The target is a UspA domain-containing protein from Burkholderiaceae, and the sequence used here may represent only one domain of it.

Target sequence: MIRMLIPVLDHSGAVEAARYAAFMFLERGVTEVELLEVLEPVGEGRAAAFHSRSSLVRHEKQAMLKALIDARTILEEAGVPYRWKRVFGHRTKAVADYAATTRPDVMVIDASHMGFFRRLAVLASLARRTVTPVTMVH

The site lies mainly on two helical stretches of the target, one bearing R19, Y20, F23, L26 and E27 and the other running from T73 to A78. Together they present nonpolar side chains interspersed with charged ones. The binder is a nanobody (VHH) of 118 residues, numbered sequentially along the chain and not by an antibody convention.

Starting binder sequence: QVQLVESGGGLVQPGGSLRLSCAASGFTIEDHFMTWVRQAPGKGPEWIAVIVGGRTMTRTDSTKGRFTISRDNAKNTLYLQMTSLKPEDTALYYCAKGLARPRGLKYRGPGTQVTVSS

Computed backbone of the complex, before any changes:
């Protein structure tokens, strides 16, 4: 059994990671996929000052939901067994903590919308925090 | 309405080449998994090649290096380039929308026969 973790790190999505997972599933290189939606915590308790911030948070949540749905649609069309989960925390730290607890065999990051330096930074940050092998696709 | 129509099959000698075409209508092939499948007499269906976005994969055990999948997005047409054909490549070849797992393909064409014989 080969378990693959696909983090959805931002509203750019995980489409290329989901496509990669479908090819790996066809070759029997993966048996199941877990999509991980990572939401950064939003402060509360300052309601009078933050009505415009509430609108921005709603827009970010909707964009993240669309990104998650797009990845799910690809996995469903390909017939890949999958589940999804939401965690709260800072991007790469939250991913690394989740991987340490759940122990996937591989992690695949959609880097198709990342510049060169962001790809290096994400990879370096994950490599410092987890032993889970990381593949970046674009 | 989704429609797929294959062409380009026929009788060919061993070592020969063919290019199969699959004309698609009712959807944009660029946005979906597209698969070539073959079915030889008395055997189950066998996926040959798959394409989605800019990614392709061909089955490595029987066809690696001899078959190439491609598409022309402007013509909404899928292709399978076949070279160095062998008698065991004789089969009905059809294209399909989707990936052939875990269930059979929902939308497929009627197929084009490829026969490799002296």
């Amino acid at each position: 059994m080969i378990r693959m973790l696909i983090p959805v790190l931002d509203h750019s999505g995980a489409v290329e990671a989901a496509r990669y997972a479908a090819f790996m599933f066809l070759e029997r290189g993966v048996t199941e996929v877990e999509l991980l939606e990572v939401l950064e915590p939003v402060g509360e308790g300052r309601a009078a000052a933050f009505h415009s911030r509430s609108s921005l948070v709603r827009h970010e949540k909707q964009a993240m939901l669309k990104a998650l749905i797009d990845a799910r649609t690809i996995l469903e069309e390909a017939g890949v067994p999958y589940r999804w989960k939401r965690v709260f925390g800072h991007r790469t730290k939250a991913v690394a903590d989740y991987a340490a607890t759940t122990r996937p065999d591989v992690m695949v990051i959609d880097a198709s919308h990342m510049g060169f330096f962001r790809r290096l930074a994400v990879l370096a940050s994950l490599a410092r925090r987890t032993v889970t092998p990381v593949t970046m696709v674009h | 309405q989704v429609q797929l129509v294959e062409s380009g099959g026929g009788l060919v000698q061993p070592g020969g080449s063919l290019r199969l075409s699959c004309a698609a209508s009712g959807f944009t092939i660029e946005d979906h998994f597209m698969t070539w499948v073959r079915q030889a007499p008395g055997k189950g269906p066998e996926w040959i090649a798959v394409i989605v976005g800019g990614r392709t994969m061909t089955r490595t055990d029987s066809t690696k290096g001899r078959f190439t999948i491609s598409r022309d997005n402007a013509k909404n047409t899928l292709y399978l380039q076949m070279t160095s054909l062998k008698p065991e490549d004789t089969a009905l070849y059809y294209c399909a929308k989707g990936l052939a797992r875990p269930r059979g393909l929902k939308y497929r064409g009627p197929g084009t026969q490829v026969t490799v014989s002296s």

In the starting complex, target F23 is surrounded by binder F33 from CDR1 and V50, V52, R55 and M57 from CDR2. Target L26 meets binder W47 from the framework and L99 and R101 from CDR3. All structures and binding outcomes described here are computational predictions, not experimental observations. Each design is made from, and compared with, the best design so far, termed the incumbent.

With R55Y in CDR2, the binder is predicted to bind the target far less tightly. In the incumbent, R55 forms a salt bridge with target E16, donates a hydrogen bond to the backbone of target H138 and rests against target F23. Tyrosine cannot supply the positive charge, which may matter in this arrangement, but the variant cannot be placed reliably on the target. The starting design remains the incumbent.

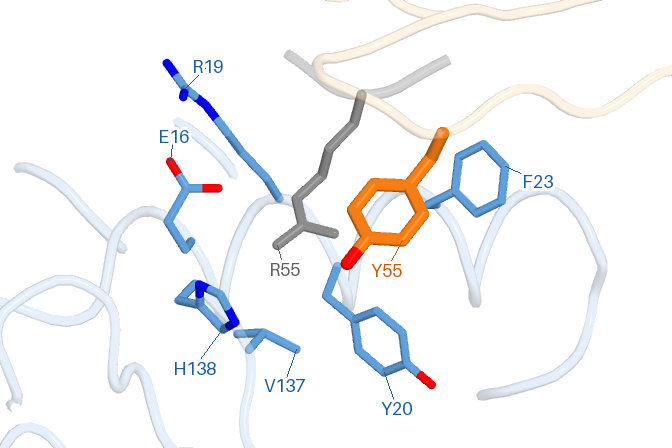
Binder change R55Y is shown with the old side chain in gray, the new one in orange and target residues, including E16, F23 and H138, in blue. Throughout, dashed lines are the polar contacts of just the one model drawn; the text goes by what most predictions agree on, which may be fewer bonds.

The predicted binding outcome for F33Y in CDR1, relative to the incumbent, is a large loss. Binder F33 occupies a nonpolar patch formed by target A22, F23, I74 and A78. No dependable pose emerges for the variant, although burying a hydroxyl without a hydrogen-bonding partner is a plausible cost.

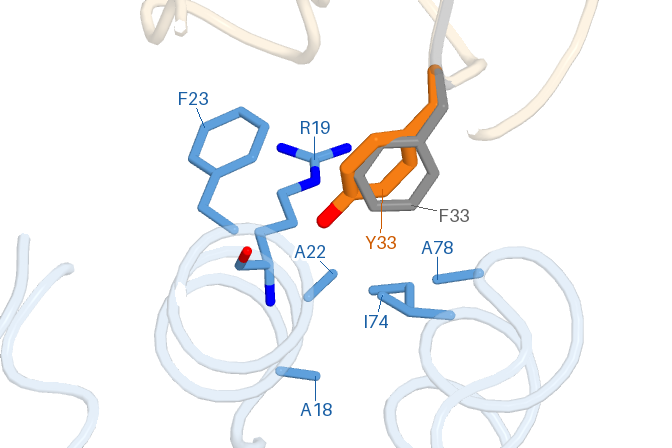
The F33Y variant is laid onto the incumbent's pose beside target A22, F23, I74 and A78.

If G53W is applied to CDR2, binding is expected to fall steeply. Binder G53 only grazes target R19, and the position of the tryptophan is uncertain. The loop may lack room for an indole ring or may need the backbone freedom of glycine.

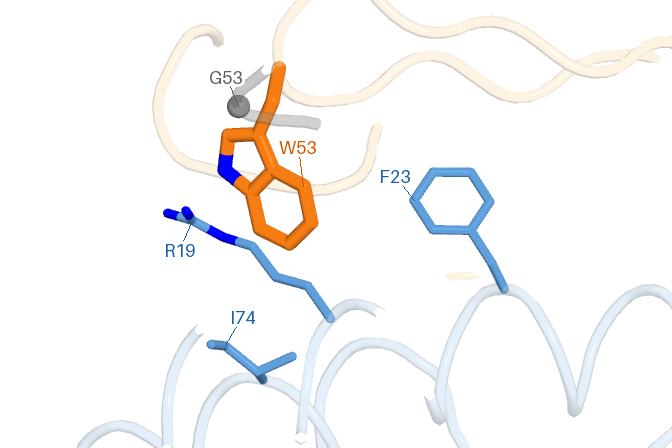
Binder change G53W is shown with target R19, F23 and I74.

For R55H, predicted binding goes down. Histidine is shorter than arginine and mostly uncharged at neutral pH, so it is unlikely to keep the links to target E16 and H138. This is an inference, since the modelled complex is unreliable.

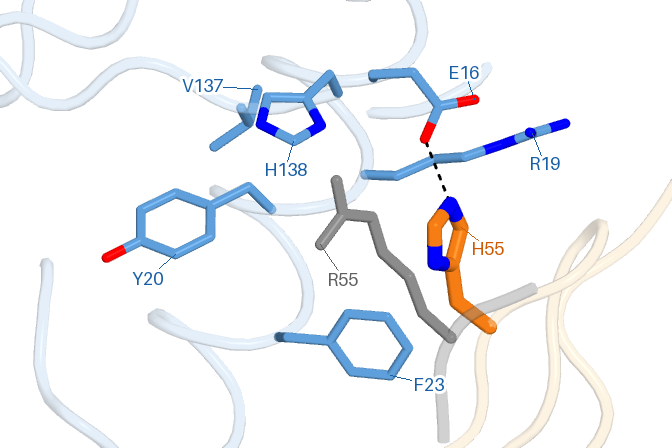
Binder change R55H is shown with target E16, F23 and H138.

V52Y, in CDR2, is predicted to impair binding severely. The compact valine sits against target R19 and F23, where a much larger ring may not fit. The variant has no well-defined pose in which to check this.

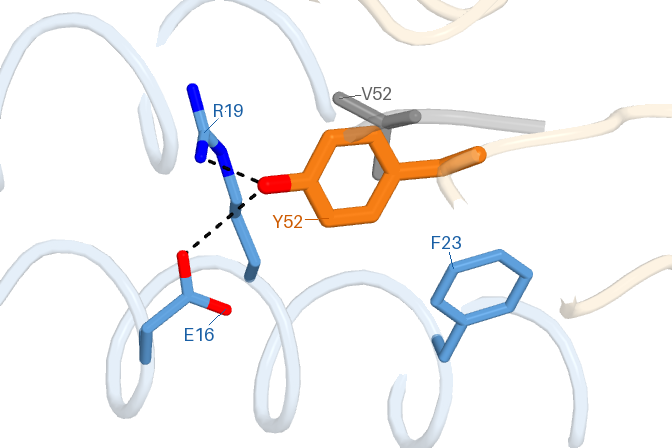
Binder change V52Y is shown with target E16, R19 and F23.

With R55K in place, the target is predicted to be engaged less well than by the incumbent. Lysine keeps the positive charge, yet its contacts cannot be assigned with confidence. Taken with the tyrosine and histidine results, this suggests that the starting pose relies on the reach and multiple hydrogen-bond donors of arginine to span target E16 and H138.

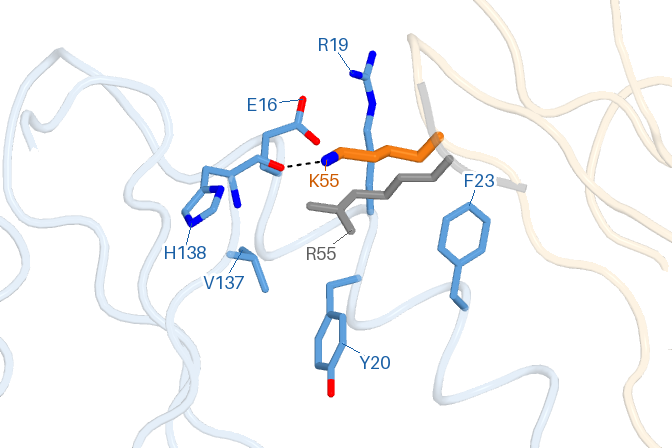
Binder change R55K is shown with target E16, F23 and H138.

With T56P in CDR2, the binder is modelled as binding far less tightly. Binder T56 makes only marginal contact with target F23 and the variant's placement is unresolved, so the contacts do not explain the loss. Proline restricts the backbone and removes an amide hydrogen, which could disturb the neighboring binder residues R55 and M57.

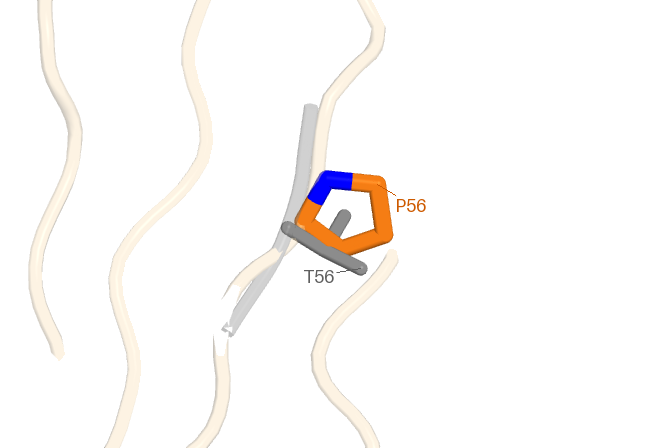
Binder change T56P is shown, with no target residue near enough to be drawn.

Against the incumbent, the computed binding outcome for G53D is a large loss. An aspartate might in principle pair with target R19, which the glycine brushes, but no credible complex supports such a pairing. That both aspartate and tryptophan fare badly suggests a need for the small size or flexibility of glycine.

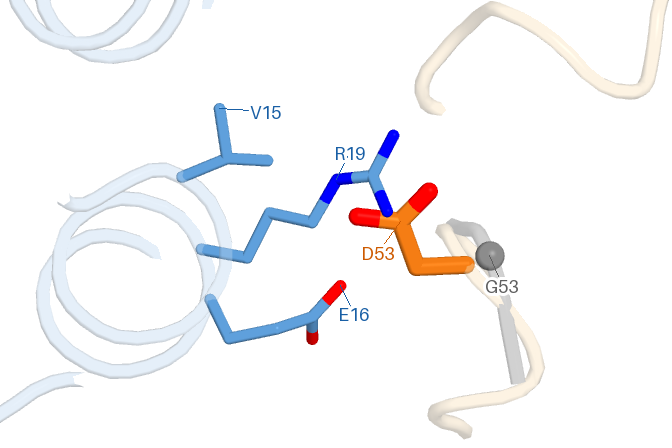
The G53D variant is laid onto the incumbent's pose beside target V15, E16 and R19.

If L99R is introduced into CDR3, binding is predicted to drop. Binder L99 lies against target L26 and A78, nonpolar partners that probably offer little to a charged group. Where the arginine would settle is unclear. The starting design is still the incumbent.

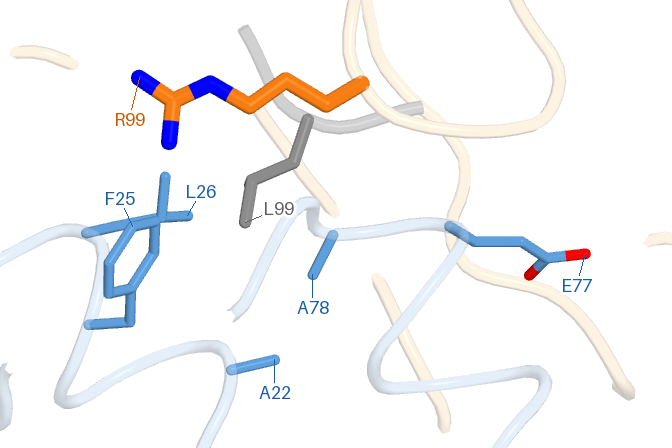
Binder change L99R is shown with target L26, E77 and A78.

For F33L, predicted binding rises sharply. Whereas the phenylalanine touches target A22, F23, I74 and A78, the leucine lies against target E77 and A78, and a backbone hydrogen bond links it to E77. The binder's pose also shifts. Binder H32 now packs against and hydrogen-bonds to target E77, and binder E30 gains a backbone hydrogen bond with target R19. In exchange, binder W47 leaves target L26, binder V50 leaves target F23, and binder R55 loses its salt bridge to target E16. The smaller but still nonpolar side chain seems to let CDR1 settle against the helix carrying E77, outweighing those losses. F33L is carried forward as the new incumbent.

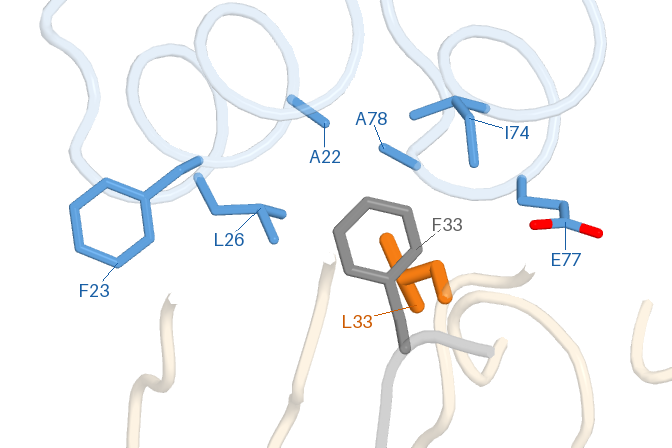
Binder change F33L is shown with target A22, F23, I74, E77 and A78.

H32Q, in CDR1, is predicted to weaken binding greatly. In the incumbent, H32 provides both a hydrogen bond and close packing to target E77. Glutamine can also form hydrogen bonds, so the shape and rigidity of the imidazole ring may be what matters, although the variant yields no trustworthy pose.

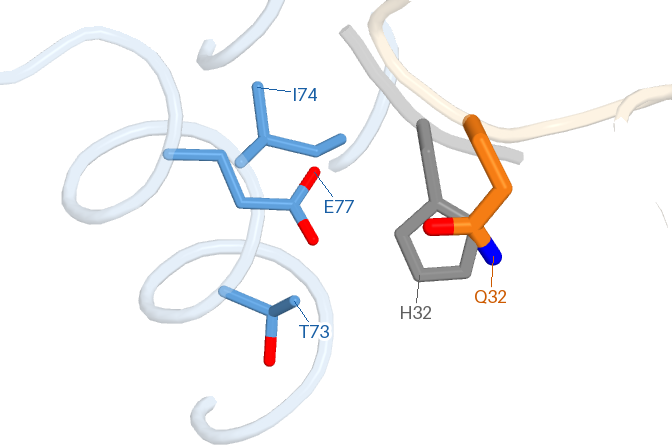
Binder change H32Q is shown with target T73, I74 and E77.

With M57F in CDR2, modelled engagement of the target is far worse than for the incumbent. Both side chains contact target F23, L26 and E27, so the contacts alone do not account for the difference. Flexible methionine may follow this surface more closely than a rigid ring can.

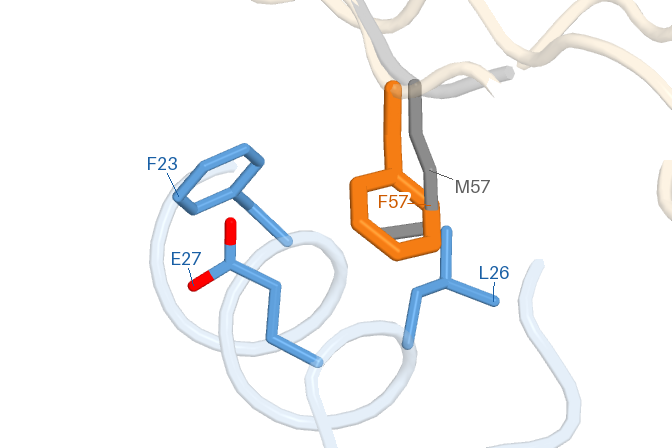
Binder change M57F is shown with target F23, L26 and E27.

With E30D in CDR1, the binder is predicted to bind about as tightly as before. The backbone hydrogen bond with target R19 persists, consistent with a contact that is insensitive to the length of the acidic side chain. The change is not retained.

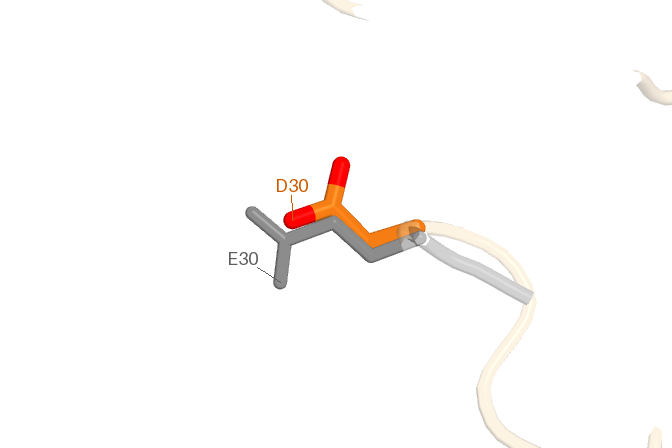
Binder change E30D is shown, with no target residue near enough to be drawn.

The predicted binding outcome for R55D, compared with the incumbent, is a large loss. In the shifted pose, binder R55 lies against target Y20 and F23. Aspartate offers little surface to these rings and might be repelled by target E16, but its actual contacts are undetermined.

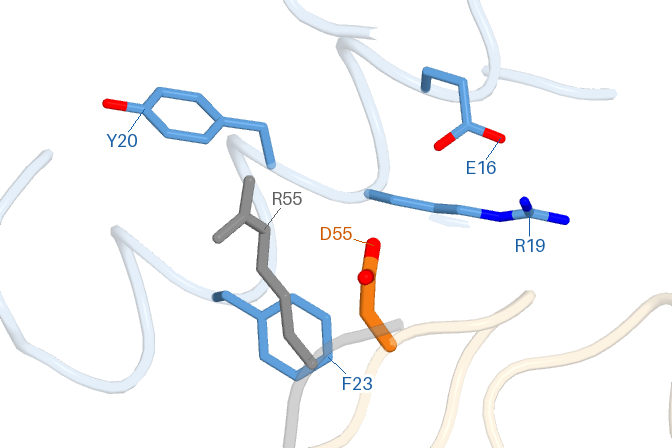
Binder change R55D is shown with target E16, R19, Y20 and F23.

If G53W is applied to the F33L incumbent, binding is expected to decline steeply. The glycine still only skims target R19, and the variant again lacks a reliable pose. Whatever favors glycine here seems to survive the shift.

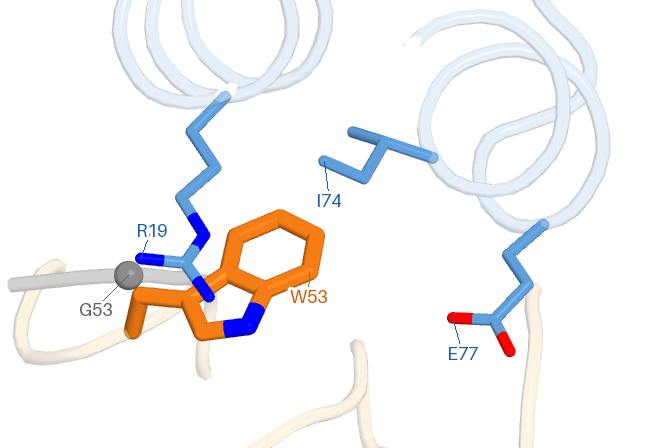
Binder change G53W is shown with target R19, I74 and E77.

For R55Y on the F33L incumbent, predicted binding goes up. The tyrosine keeps the arginine's contacts with target Y20 and F23 and adds packing against target R19. An aromatic ring suits these neighbors, and it removes a positive charge from the vicinity of R19. The same change is a large predicted loss in the starting design, probably because R55 there holds a salt bridge that F33L has since given up. R55Y is carried forward.

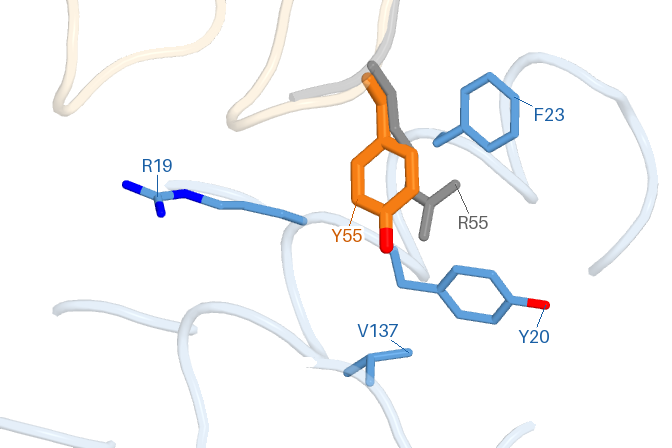
Binder change R55Y is shown with target R19, Y20, F23 and V137.

The best design overall is F33L/R55Y, which has a confidently modelled interface and is predicted to bind far better than the starting nanobody.

Final binder sequence: QVQLVESGGGLVQPGGSLRLSCAASGFTIEDHLMTWVRQAPGKGPEWIAVIVGGYTMTRTDSTKGRFTISRDNAKNTLYLQMTSLKPEDTALYYCAKGLARPRGLKYRGPGTQVTVSS

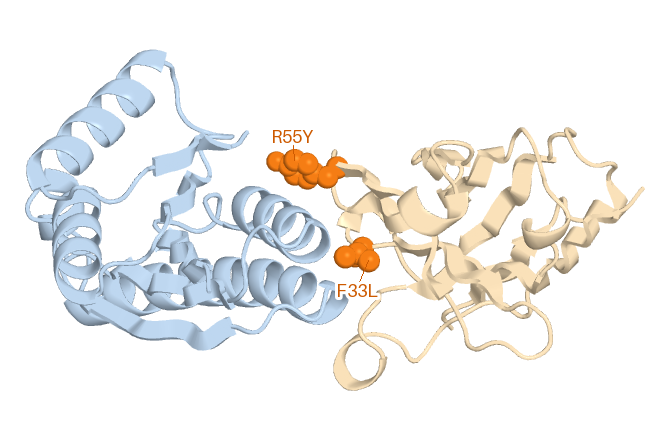
The whole final complex is shown with the target in pale blue, the binder in pale orange and the side chains changed by F33L/R55Y as orange spheres.

Against this target, the predictions favor a binder that engages both helical stretches. On one, target E77 is the hub: it hydrogen-bonds with binder H32, shares a backbone hydrogen bond with binder L33, and pairs backbone to backbone with binder L99 and A100. Histidine is preferred over glutamine at binder position 32, and leucine over either aromatic residue tried at 33. On the other stretch, packing dominates, with binder Y55 on target R19, Y20 and F23, binder M57 on target F23, L26 and E27, binder V52 on target R19, and binder V50 and L99 on target L26. Position 57 favors a flexible nonpolar chain, while the preference at 55 depends on the pose: arginine where it reaches target E16, and tyrosine once L33 is present.

The predictions disfavor replacing binder G53, or placing aspartate at 55 or phenylalanine at 57. Tyrosine at 52, proline at 56 and arginine at 99 are also disfavored, though tested only in the starting design. When a change shifts the pose, a previously rejected substitution can merit another test if its contacts have changed.